Designing a minibinder against an Actinomycetes ATPase

A loop tryptophan is the most distinctive residue of this site on an Actinomycetes ATPase. The surface it belongs to also includes a methionine, a phenylalanine and tyrosines, along with acidic side chains and arginines. The binder is a 66-residue helical miniprotein.

Target sequence: MNGGELSVTTPGEREIVLTRSFDAPRHLVFRALTTPELLKRWLGARGWNLVGCEIDLRVGGRWRFVHRGPDGSEMAHGGVYQEVIEPSRLIYTEMFDNQSYEGESLITQLLVEERGMTTLTSSVLYASQEARDTVLQYPMARGVSQSYERLDTVLADLRNRQGDTT

Starting binder: SEEDTEEEKKLKKLIHPLLLMGMDLYAALGDDDDDDDEDEIREAIEEVMRMIAAARKALERLERAR

In silico complex, binder last:
Amino acid sequence: MNGGELSVTTPGEREIVLTRSFDAPRHLVFRALTTPELLKRWLGARGWNLVGCEIDLRVGGRWRFVHRGPDGSEMAHGGVYQEVIEPSRLIYTEMFDNQSYEGESLITQLLVEERGMTTLTSSVLYASQEARDTVLQYPMARGVSQSYERLDTVLADLRNRQGDTT
Amino acid sequence: SEEDTEEEKKLKKLIHPLLLMGMDLYAALGDDDDDDDEDEIREAIEEVMRMIAAARKALERLERAR
Repeated sequence: MNGGELSVTTPGEREIVLTRSFDAPRHLVFRALTTPELLKRWLGARGWNLVGCEIDLRVGGRWRFVHRGPDGSEMAHGGVYQEVIEPSRLIYTEMFDNQSYEGESLITQLLVEERGMTTLTSSVLYASQEARDTVLQYPMARGVSQSYERLDTVLADLRNRQGDTT
Repeated sequence: SEEDTEEEKKLKKLIHPLLLMGMDLYAALGDDDDDDDEDEIREAIEEVMRMIAAARKALERLERAR
């Protein structure tokens, strides 16, 4: 069974919601979202590397990712965890260095498992409609889809190592 | 410095979108498209990278002039 297809929707004026299903139990998806060693294997658009990845996985803990492109350009972002419910839900803030729109965003990641498949819903709430509309001017789906395809591979590897836990 | 001028704020606001455009262009490179599309994508990448370099150079000059 192949992985799901990325869906990007805008249900509210300040929201962008990304949905993707994975052929793995949700505790593995949660690990892949929260473990720096794993994140470095899958997160990022083609040609960009996650060169910095810090996660203090607790309420009030900070996170920070630094991506580096082929020309040496860096893009960094980070925030604060507001809720950590393993293995089903994360809530955290996000700001980009040199962010082109005003205000923090709030990201909710929800993991729902059915029949050995996990659906990840990532809901991004922006500070205003203007901020959300600014983000929509730039295509994101291709890079996110490429990252999630690599995540499929990471999850398959993790599942094979856990063959005893059916 | 402690606060950016309005001109500095404008330049910083250009860099982030240019980085996002660059990331998407690199993501498009090597898709299942024709080889002809690849040349156009590489040209667009070069243009975006020149724009980022120019914006950073202008920002550096403004910061020195303060």

Every structure and outcome here reflects how a prediction model sees the interface, and none is a laboratory measurement.

At the start, the binder's first helix makes most of the contacts. Its H16, L19, L20 and M23 cover a patch formed by the target's W48, M75, F96 and Y138, while its K13 and D24 form salt bridges with the target's E102 and R142. In each round a script makes replacements in the current lead, initially the starting binder, and the variant is compared with that lead.

Round 1 tries A28Y at the end of the first helix, and the modelled interaction gets weaker. Alanine and tyrosine both rest against the target's R142. An aromatic ring can stack well on arginine, but here the added bulk finds no new partner and may simply be awkward to fit. A28 stays.

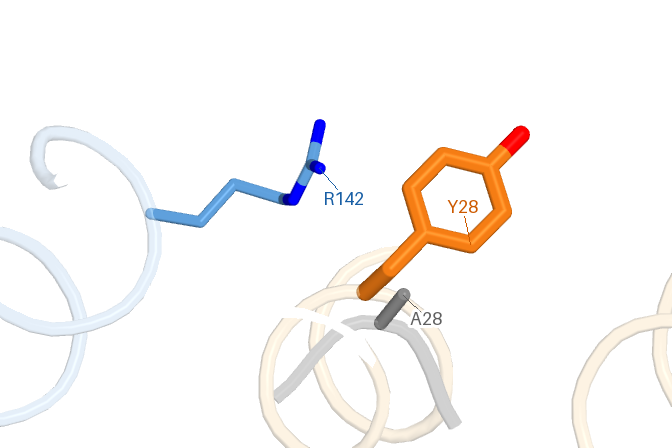
A28Y beside the target's R142, with the old side chain in gray, the new one in orange and target residues in blue. The close-ups each come from a single predicted structure, whose polar contacts are dashed; a bond that most other predictions lack is treated as absent in the text.

In round 2, K13W in the first helix weakens the modelled interaction. The tryptophan lies against the target's S100 and hydrogen-bonds to the backbone of Q99, and binder M23 picks up target A45. However, the salt bridge to the target's E102 is gone, and the new contacts apparently do not repay that loss. K13 is kept.

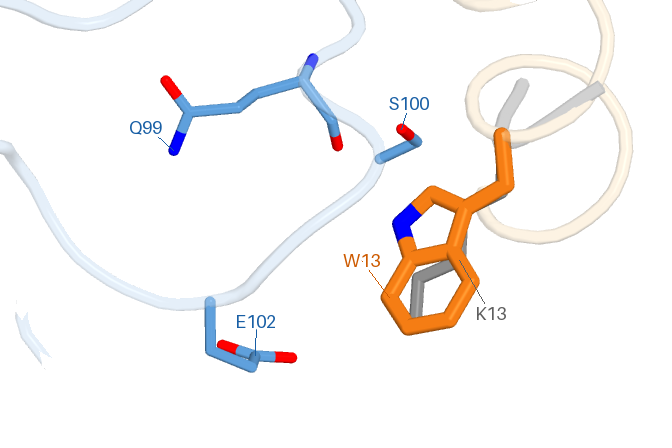
K13W with the target's Q99, S100 and E102.

Round 3 combines K12I/Y26F/A28I, all in the first helix, and the modelled interaction becomes much weaker. In the lead, these positions touch the target's N98, P70 and R142, respectively. The variant cannot be placed reliably on the target, so there are no new contacts to read and no single replacement to blame. It is dropped.

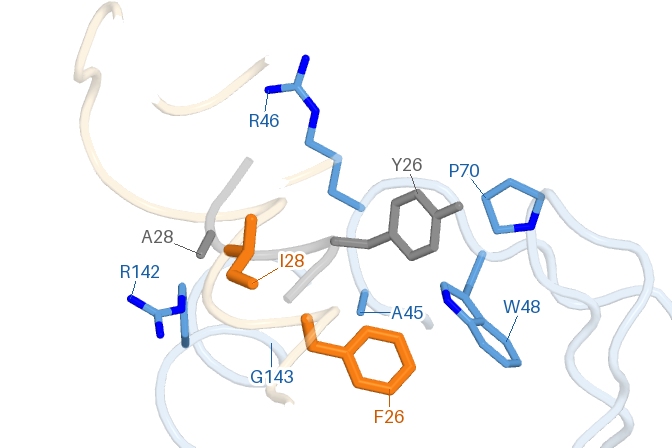
Y26F and A28I, laid onto the earlier design's pose, near the target's R46, W48, P70 and R142.

With M49H in the second helix, round 4 gives a stronger modelled interaction. Both side chains sit against the target's D71, and a polar ring may be a better neighbour for a carboxylate than methionine is, although no hydrogen bond appears. Binder M23 also reaches target A45, but it does so in round 2 too, so the contacts explain little. This variant becomes the current lead.

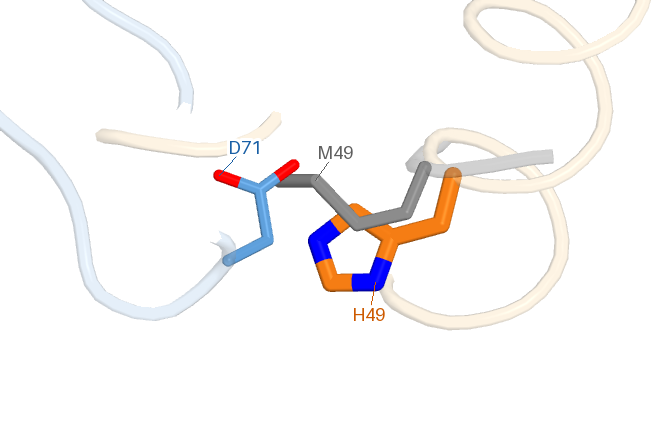
M49H next to the target's D71.

Round 5 makes D24S/Y26W/H49E, and the modelled interaction gets stronger. In the first helix, S24 gives up the salt bridge to the target's R142 and hydrogen-bonds to the backbone of P139. W26 keeps the target's P70 and trades R46 and G47 for W48, a natural partner for a large ring. In the second helix, E49 puts like charge beside the target's D71.

Elsewhere, binder L19 and R56 gain contacts with target E74, binder R42 approaches the similarly charged target R46, and binder L20, M23 and A28 lose contact with target M75, A45 and R142, respectively. The new hydrogen bonds and aromatic packing may outweigh these costs, but the credit cannot be divided. All three replacements carry forward.

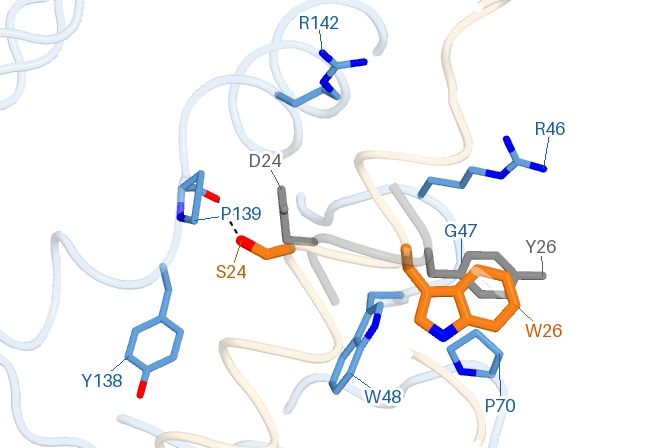
Y26W and D24S with the target's W48, P70, P139 and R142.

L19E is the replacement in round 6, and it leaves the modelled interaction far weaker. The leucine, in the middle of the first helix, packs against the target's E74 and M75, whereas glutamate keeps only M75. Binder W26 also loses target W48, though A28 gains a backbone hydrogen bond to target R142. A carboxylate is probably costly to bury against methionine, especially near the acidic E74. L19 stays.

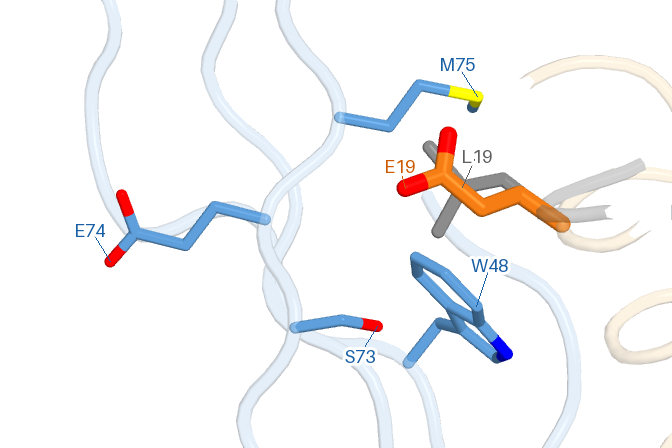
L19E among the target's W48, S73, E74 and M75.

Round 7 tests I15T/D31E/I52T, and the modelled interaction weakens sharply. In the lead, I15 and I52, one on each helix, only graze the target's N98 and S73, while D31 in the connecting loop forms a salt bridge with target R142. No dependable binding arrangement emerges for the variant. Swapping two isoleucines for polar threonines might loosen the binder's own packing, but that is a guess. The lead is unchanged.

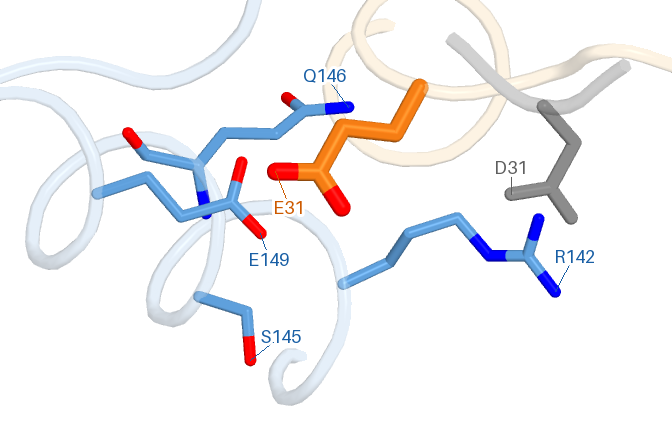
D31E, laid onto the earlier design's pose, near the target's R142, S145, Q146 and E149.

For L29A/D31E/E49Q in round 8, the modelled interaction is much weaker. In the binder's loop, A29 keeps the backbone hydrogen bond to the target's R46 but loses leucine's packing against it, and E31 preserves the salt bridge to R142. Q49 still touches the target's D71, now without repulsion, and binder R42 is no longer close to target R46. Binder W26 loses target W48. Lost packing may matter more than the charge relief, though no replacement is isolated. None is kept.

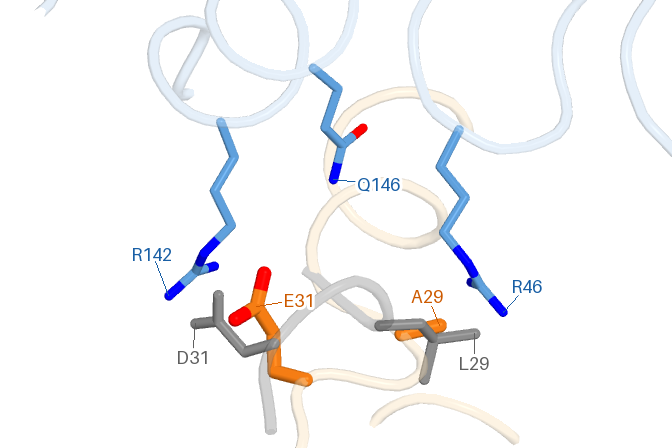
D31E and L29A with the target's R46, R142 and Q146.

Round 9 introduces D36M in the second helix, and the modelled interaction is about the same. Neither side chain touches the target consistently, which probably explains why exchanging a charge for a hydrophobic group matters so little. D36 remains.

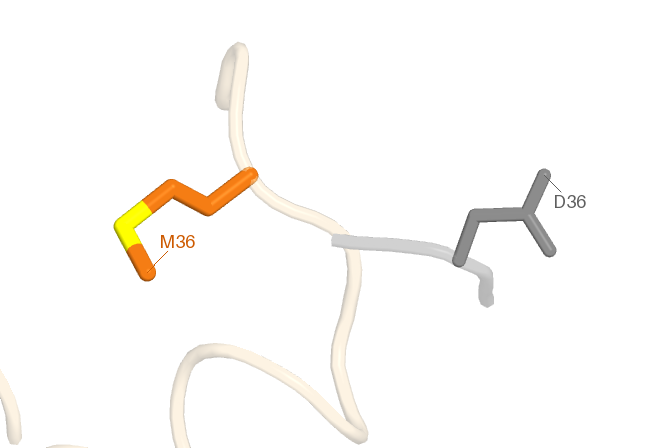
D36M, with the old binder laid onto the new pose and no target residue close enough to be drawn.

In round 10, H16M/L20Y/D31Q makes the modelled interaction far weaker. In the first helix, M16 retains the target's F96 and Q99, and Y20 adds M75 and F96 to its contact with Y138. In the loop, Q31 still touches the target's R142 but cannot form the salt bridge. That loss, the removal of histidine's polar ring or crowding by tyrosine could each contribute. The variant is set aside.

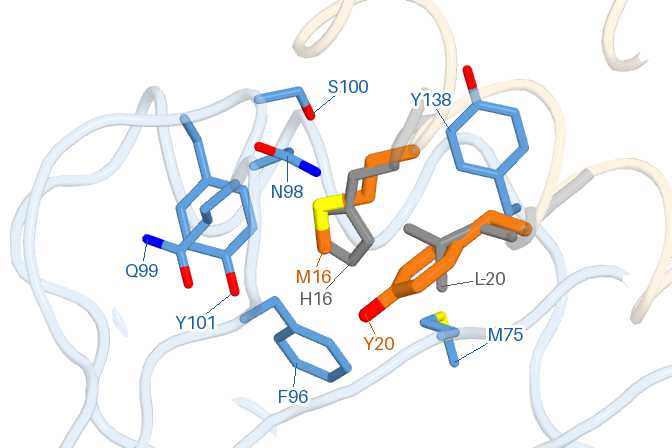
H16M and L20Y with the target's M75, F96, Q99, S100 and Y138.

Round 11 brings P17K/M21E/E38D, and the modelled interaction strengthens. In the first helix, position 17 moves from the target's S100 to Y138, and E21 keeps the contact methionine had with Y138. D38, in the second helix, has no lasting target contact, just like the glutamate before it. Binder H16 now packs against target S100 and hydrogen-bonds to both its side chain and backbone. Binder L19 and R56 lose their contacts with target E74, and W26 loses target W48.

Proline distorts helices, so its removal may let H16 settle into place, and K17 and E21 are suitably spaced to pair with each other. Both ideas are inferences from a joint change. This variant is the new current lead.

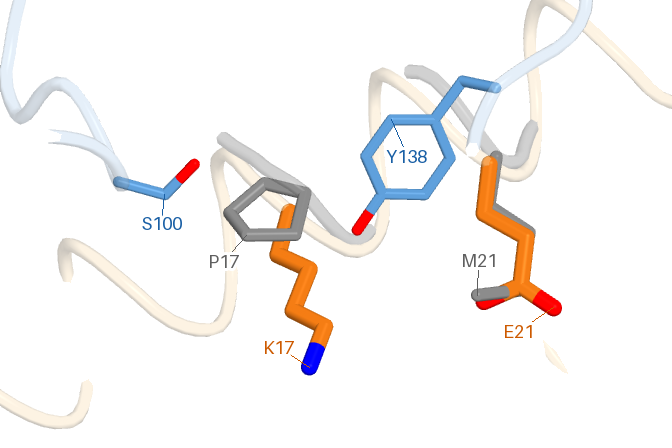
P17K and M21E beside the target's S100 and Y138.

Round 12 places E21L/S24F/A27Y in the first helix, and the modelled interaction gets much weaker. L21 adds the target's P139, and F24 spreads over Y138, P139 and M140 but loses serine's hydrogen bond. Y27 meets the target's G44, A45 and G143, giving up alanine's backbone hydrogen bonds to R142 and Q146. Binder L20, M23 and W26 gain packing, yet H16 stops packing on target S100, and L29 loses its backbone bonds to target R46 and R142. The bulkier side chains seem to push the helix out of position. All three are discarded.

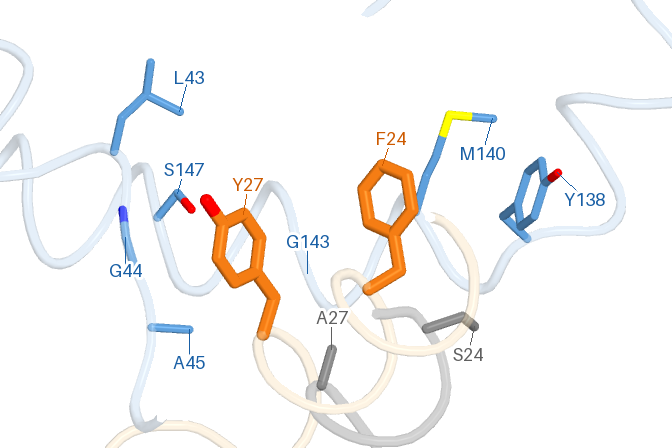
A27Y and S24F with the target's G44, A45, Y138, M140 and G143.

W26Y in round 13 leaves the modelled interaction essentially unchanged. Back at the end of the first helix, tyrosine covers the target's P70 as tryptophan does, and also touches R46 and G47. Either ring appears to suit the proline, which cautions against crediting tryptophan alone for round 5. The lead keeps W26.

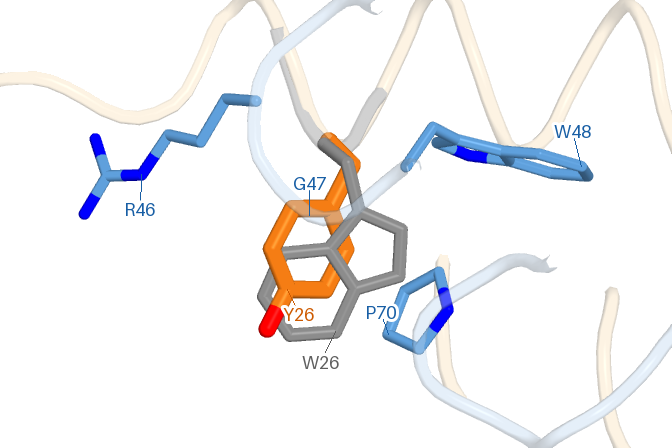
W26Y with the target's R46, G47, W48 and P70.

Round 14 tries K9R/L20M/E43A, with no appreciable change in the modelled interaction. Positions 9 and 43, in the first and second helices, stay clear of steady target contact. M20 keeps the target's Y138 but lacks leucine's contact with M75. The set is not carried forward.

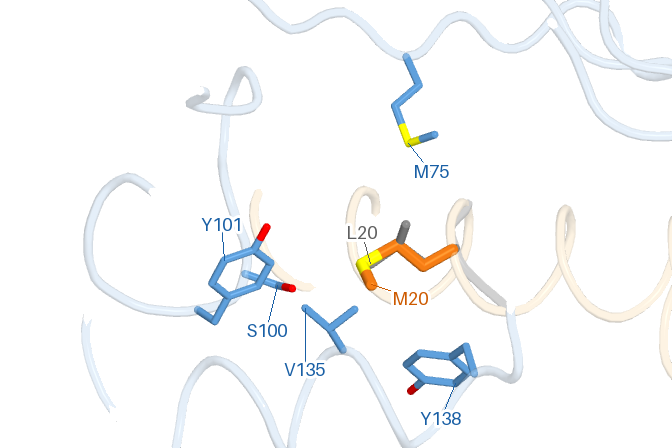
L20M near the target's M75, S100, Y101, V135 and Y138.

Round 15 takes L20M alone, and the modelled interaction again holds level. As before, methionine touches the target's Y138 and not M75. A flexible hydrophobic side chain of similar size therefore seems an adequate substitute, though L20 stays.

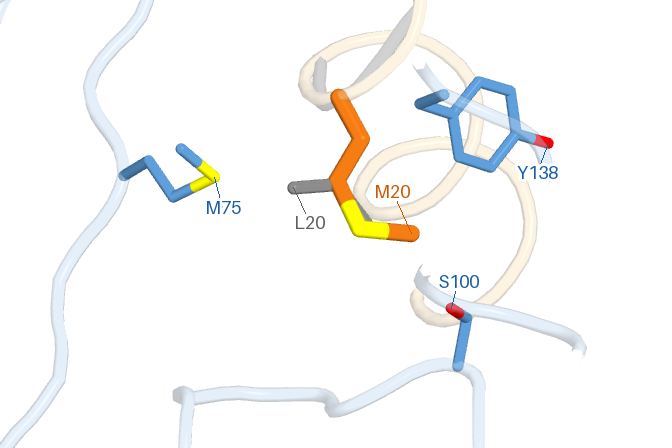
L20M with the target's M75, S100 and Y138.

With K12L/I52F/R56Y in round 16, the modelled interaction turns far weaker. In the lead, K12 rests on the target's N98, and in the second helix I52 brushes D71 and S73 while R56 brushes S73 and E74. The variant's position on the target is too uncertain to interpret. Hydrophobic groups may suit these polar surroundings poorly, but the cause is unresolved. The lead stands.

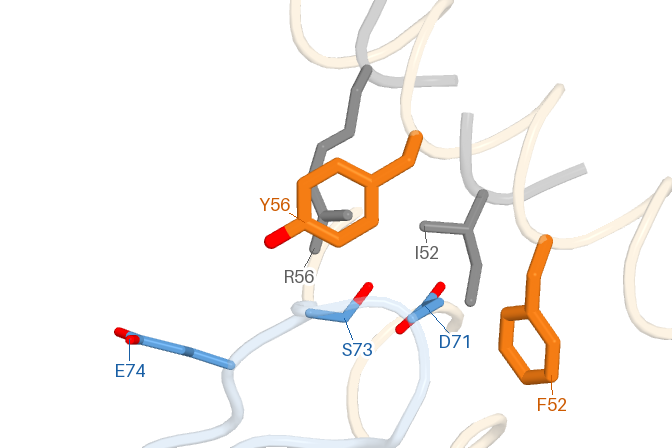
R56Y and I52F, laid onto the earlier design's pose, near the target's D71, S73 and E74.

In round 17, K17R in the first helix makes little difference to the modelled interaction. Arginine lies against the target's Y138 as lysine does, and both offer a long, positively charged side chain that suits an aromatic neighbour. K17 is retained.

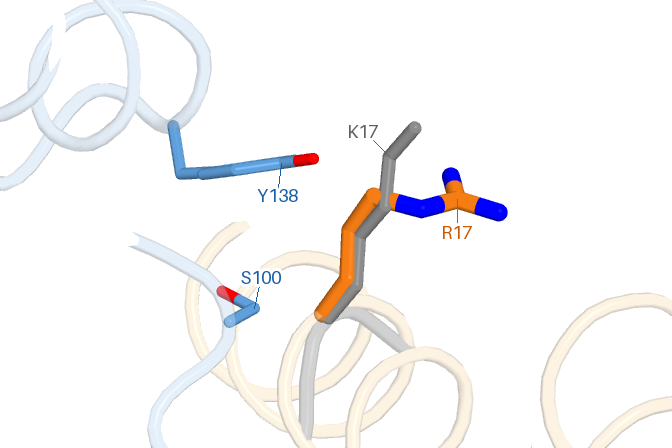
K17R beside the target's S100 and Y138.

Round 18 makes K12Y/K13T/W26I in the first helix, and the modelled interaction is greatly weakened. In the lead, K12 touches the target's N98, K13 touches S100 and pairs with E102, and W26 covers P70. The prediction finds no trustworthy placement for the variant. Removing the charge at 13 echoes round 2, but the other replacements may share responsibility. None is adopted.

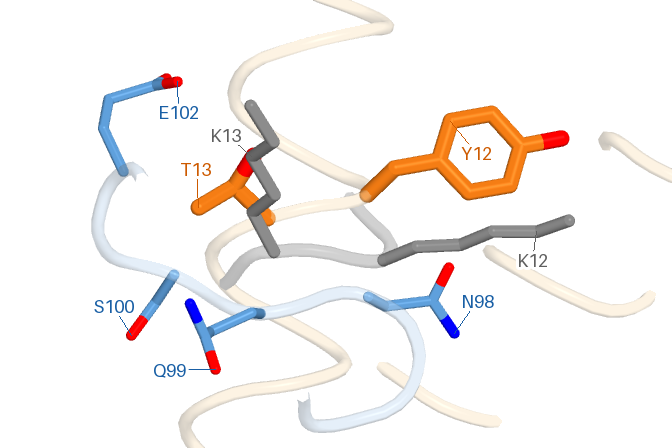
K13T and K12Y, laid onto the earlier design's pose, near the target's N98, Q99, S100 and E102.

Round 19 tests K12R in the first helix, and the modelled interaction stays much as it was. Arginine preserves both the positive charge and the contact with the target's N98, so it is plausibly interchangeable with lysine. K12 remains.

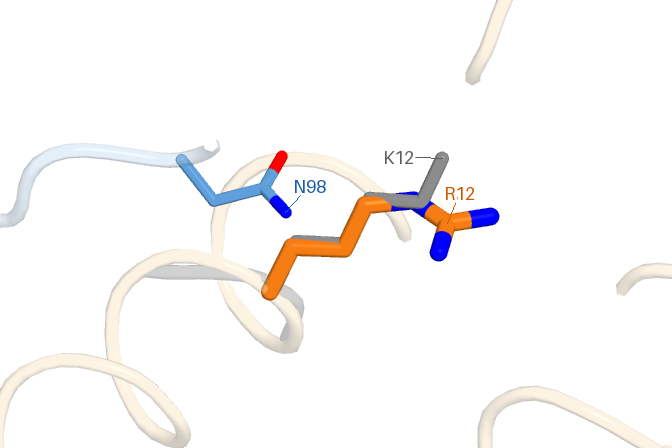
K12R next to the target's N98.

The best design overall comes from round 11 and differs from the start by P17K/M21E/D24S/Y26W/E38D/M49E. Its modelled interaction is far stronger than the starting binder's, and its interface is predicted with confidence.

Final binder: SEEDTEEEKKLKKLIHKLLLEGMSLWAALGDDDDDDDDDEIREAIEEVERMIAAARKALERLERAR

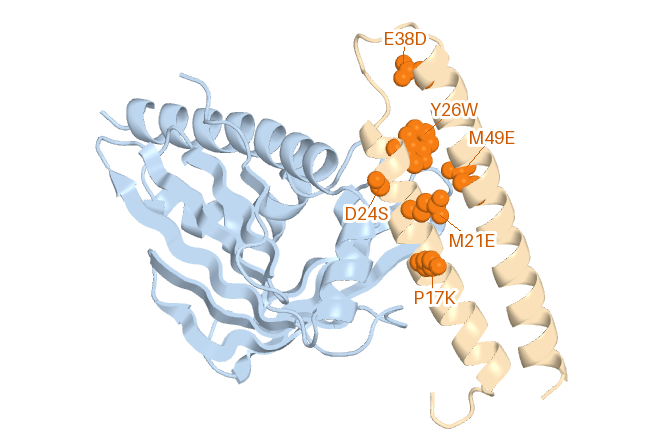
The whole final complex, with the target in pale blue, the binder in pale orange and the side chains that differ from the start as orange spheres.

The predictions favor a first helix with a compact hydrophobic centre. Binder L19 and M23 cover the target's W48 and M75, and leucine or methionine at 20 meets Y138. Beside them, binder H16 packs on the target's F96 and hydrogen-bonds to S100. Position 13 is best left positive for the target's E102, while lysine or arginine serves at 12, against N98, and at 17, against Y138.

Toward the binder's loop, the predictions favor tryptophan or tyrosine at 26 over the target's P70, and small residues at 24, 27 and 28, where hydrogen bonds reach the target's P139, R142 and Q146. Binder L29 and D31 engage the target's R46 in the final design and are worth keeping, although they are only ever changed in combinations. E49 is tolerated beside the target's D71, but nothing shows that it helps.

The clearest things to avoid are an acid at 19, tryptophan in place of K13 and tyrosine at 28. Combined replacements also argue, less directly, against proline at 17, bulky rings at 24 and 27, and hydrophobic residues at 12. Extra packing alone is a poor guide, since several variants add it while losing salt bridges or hydrogen bonds and are predicted to bind more weakly.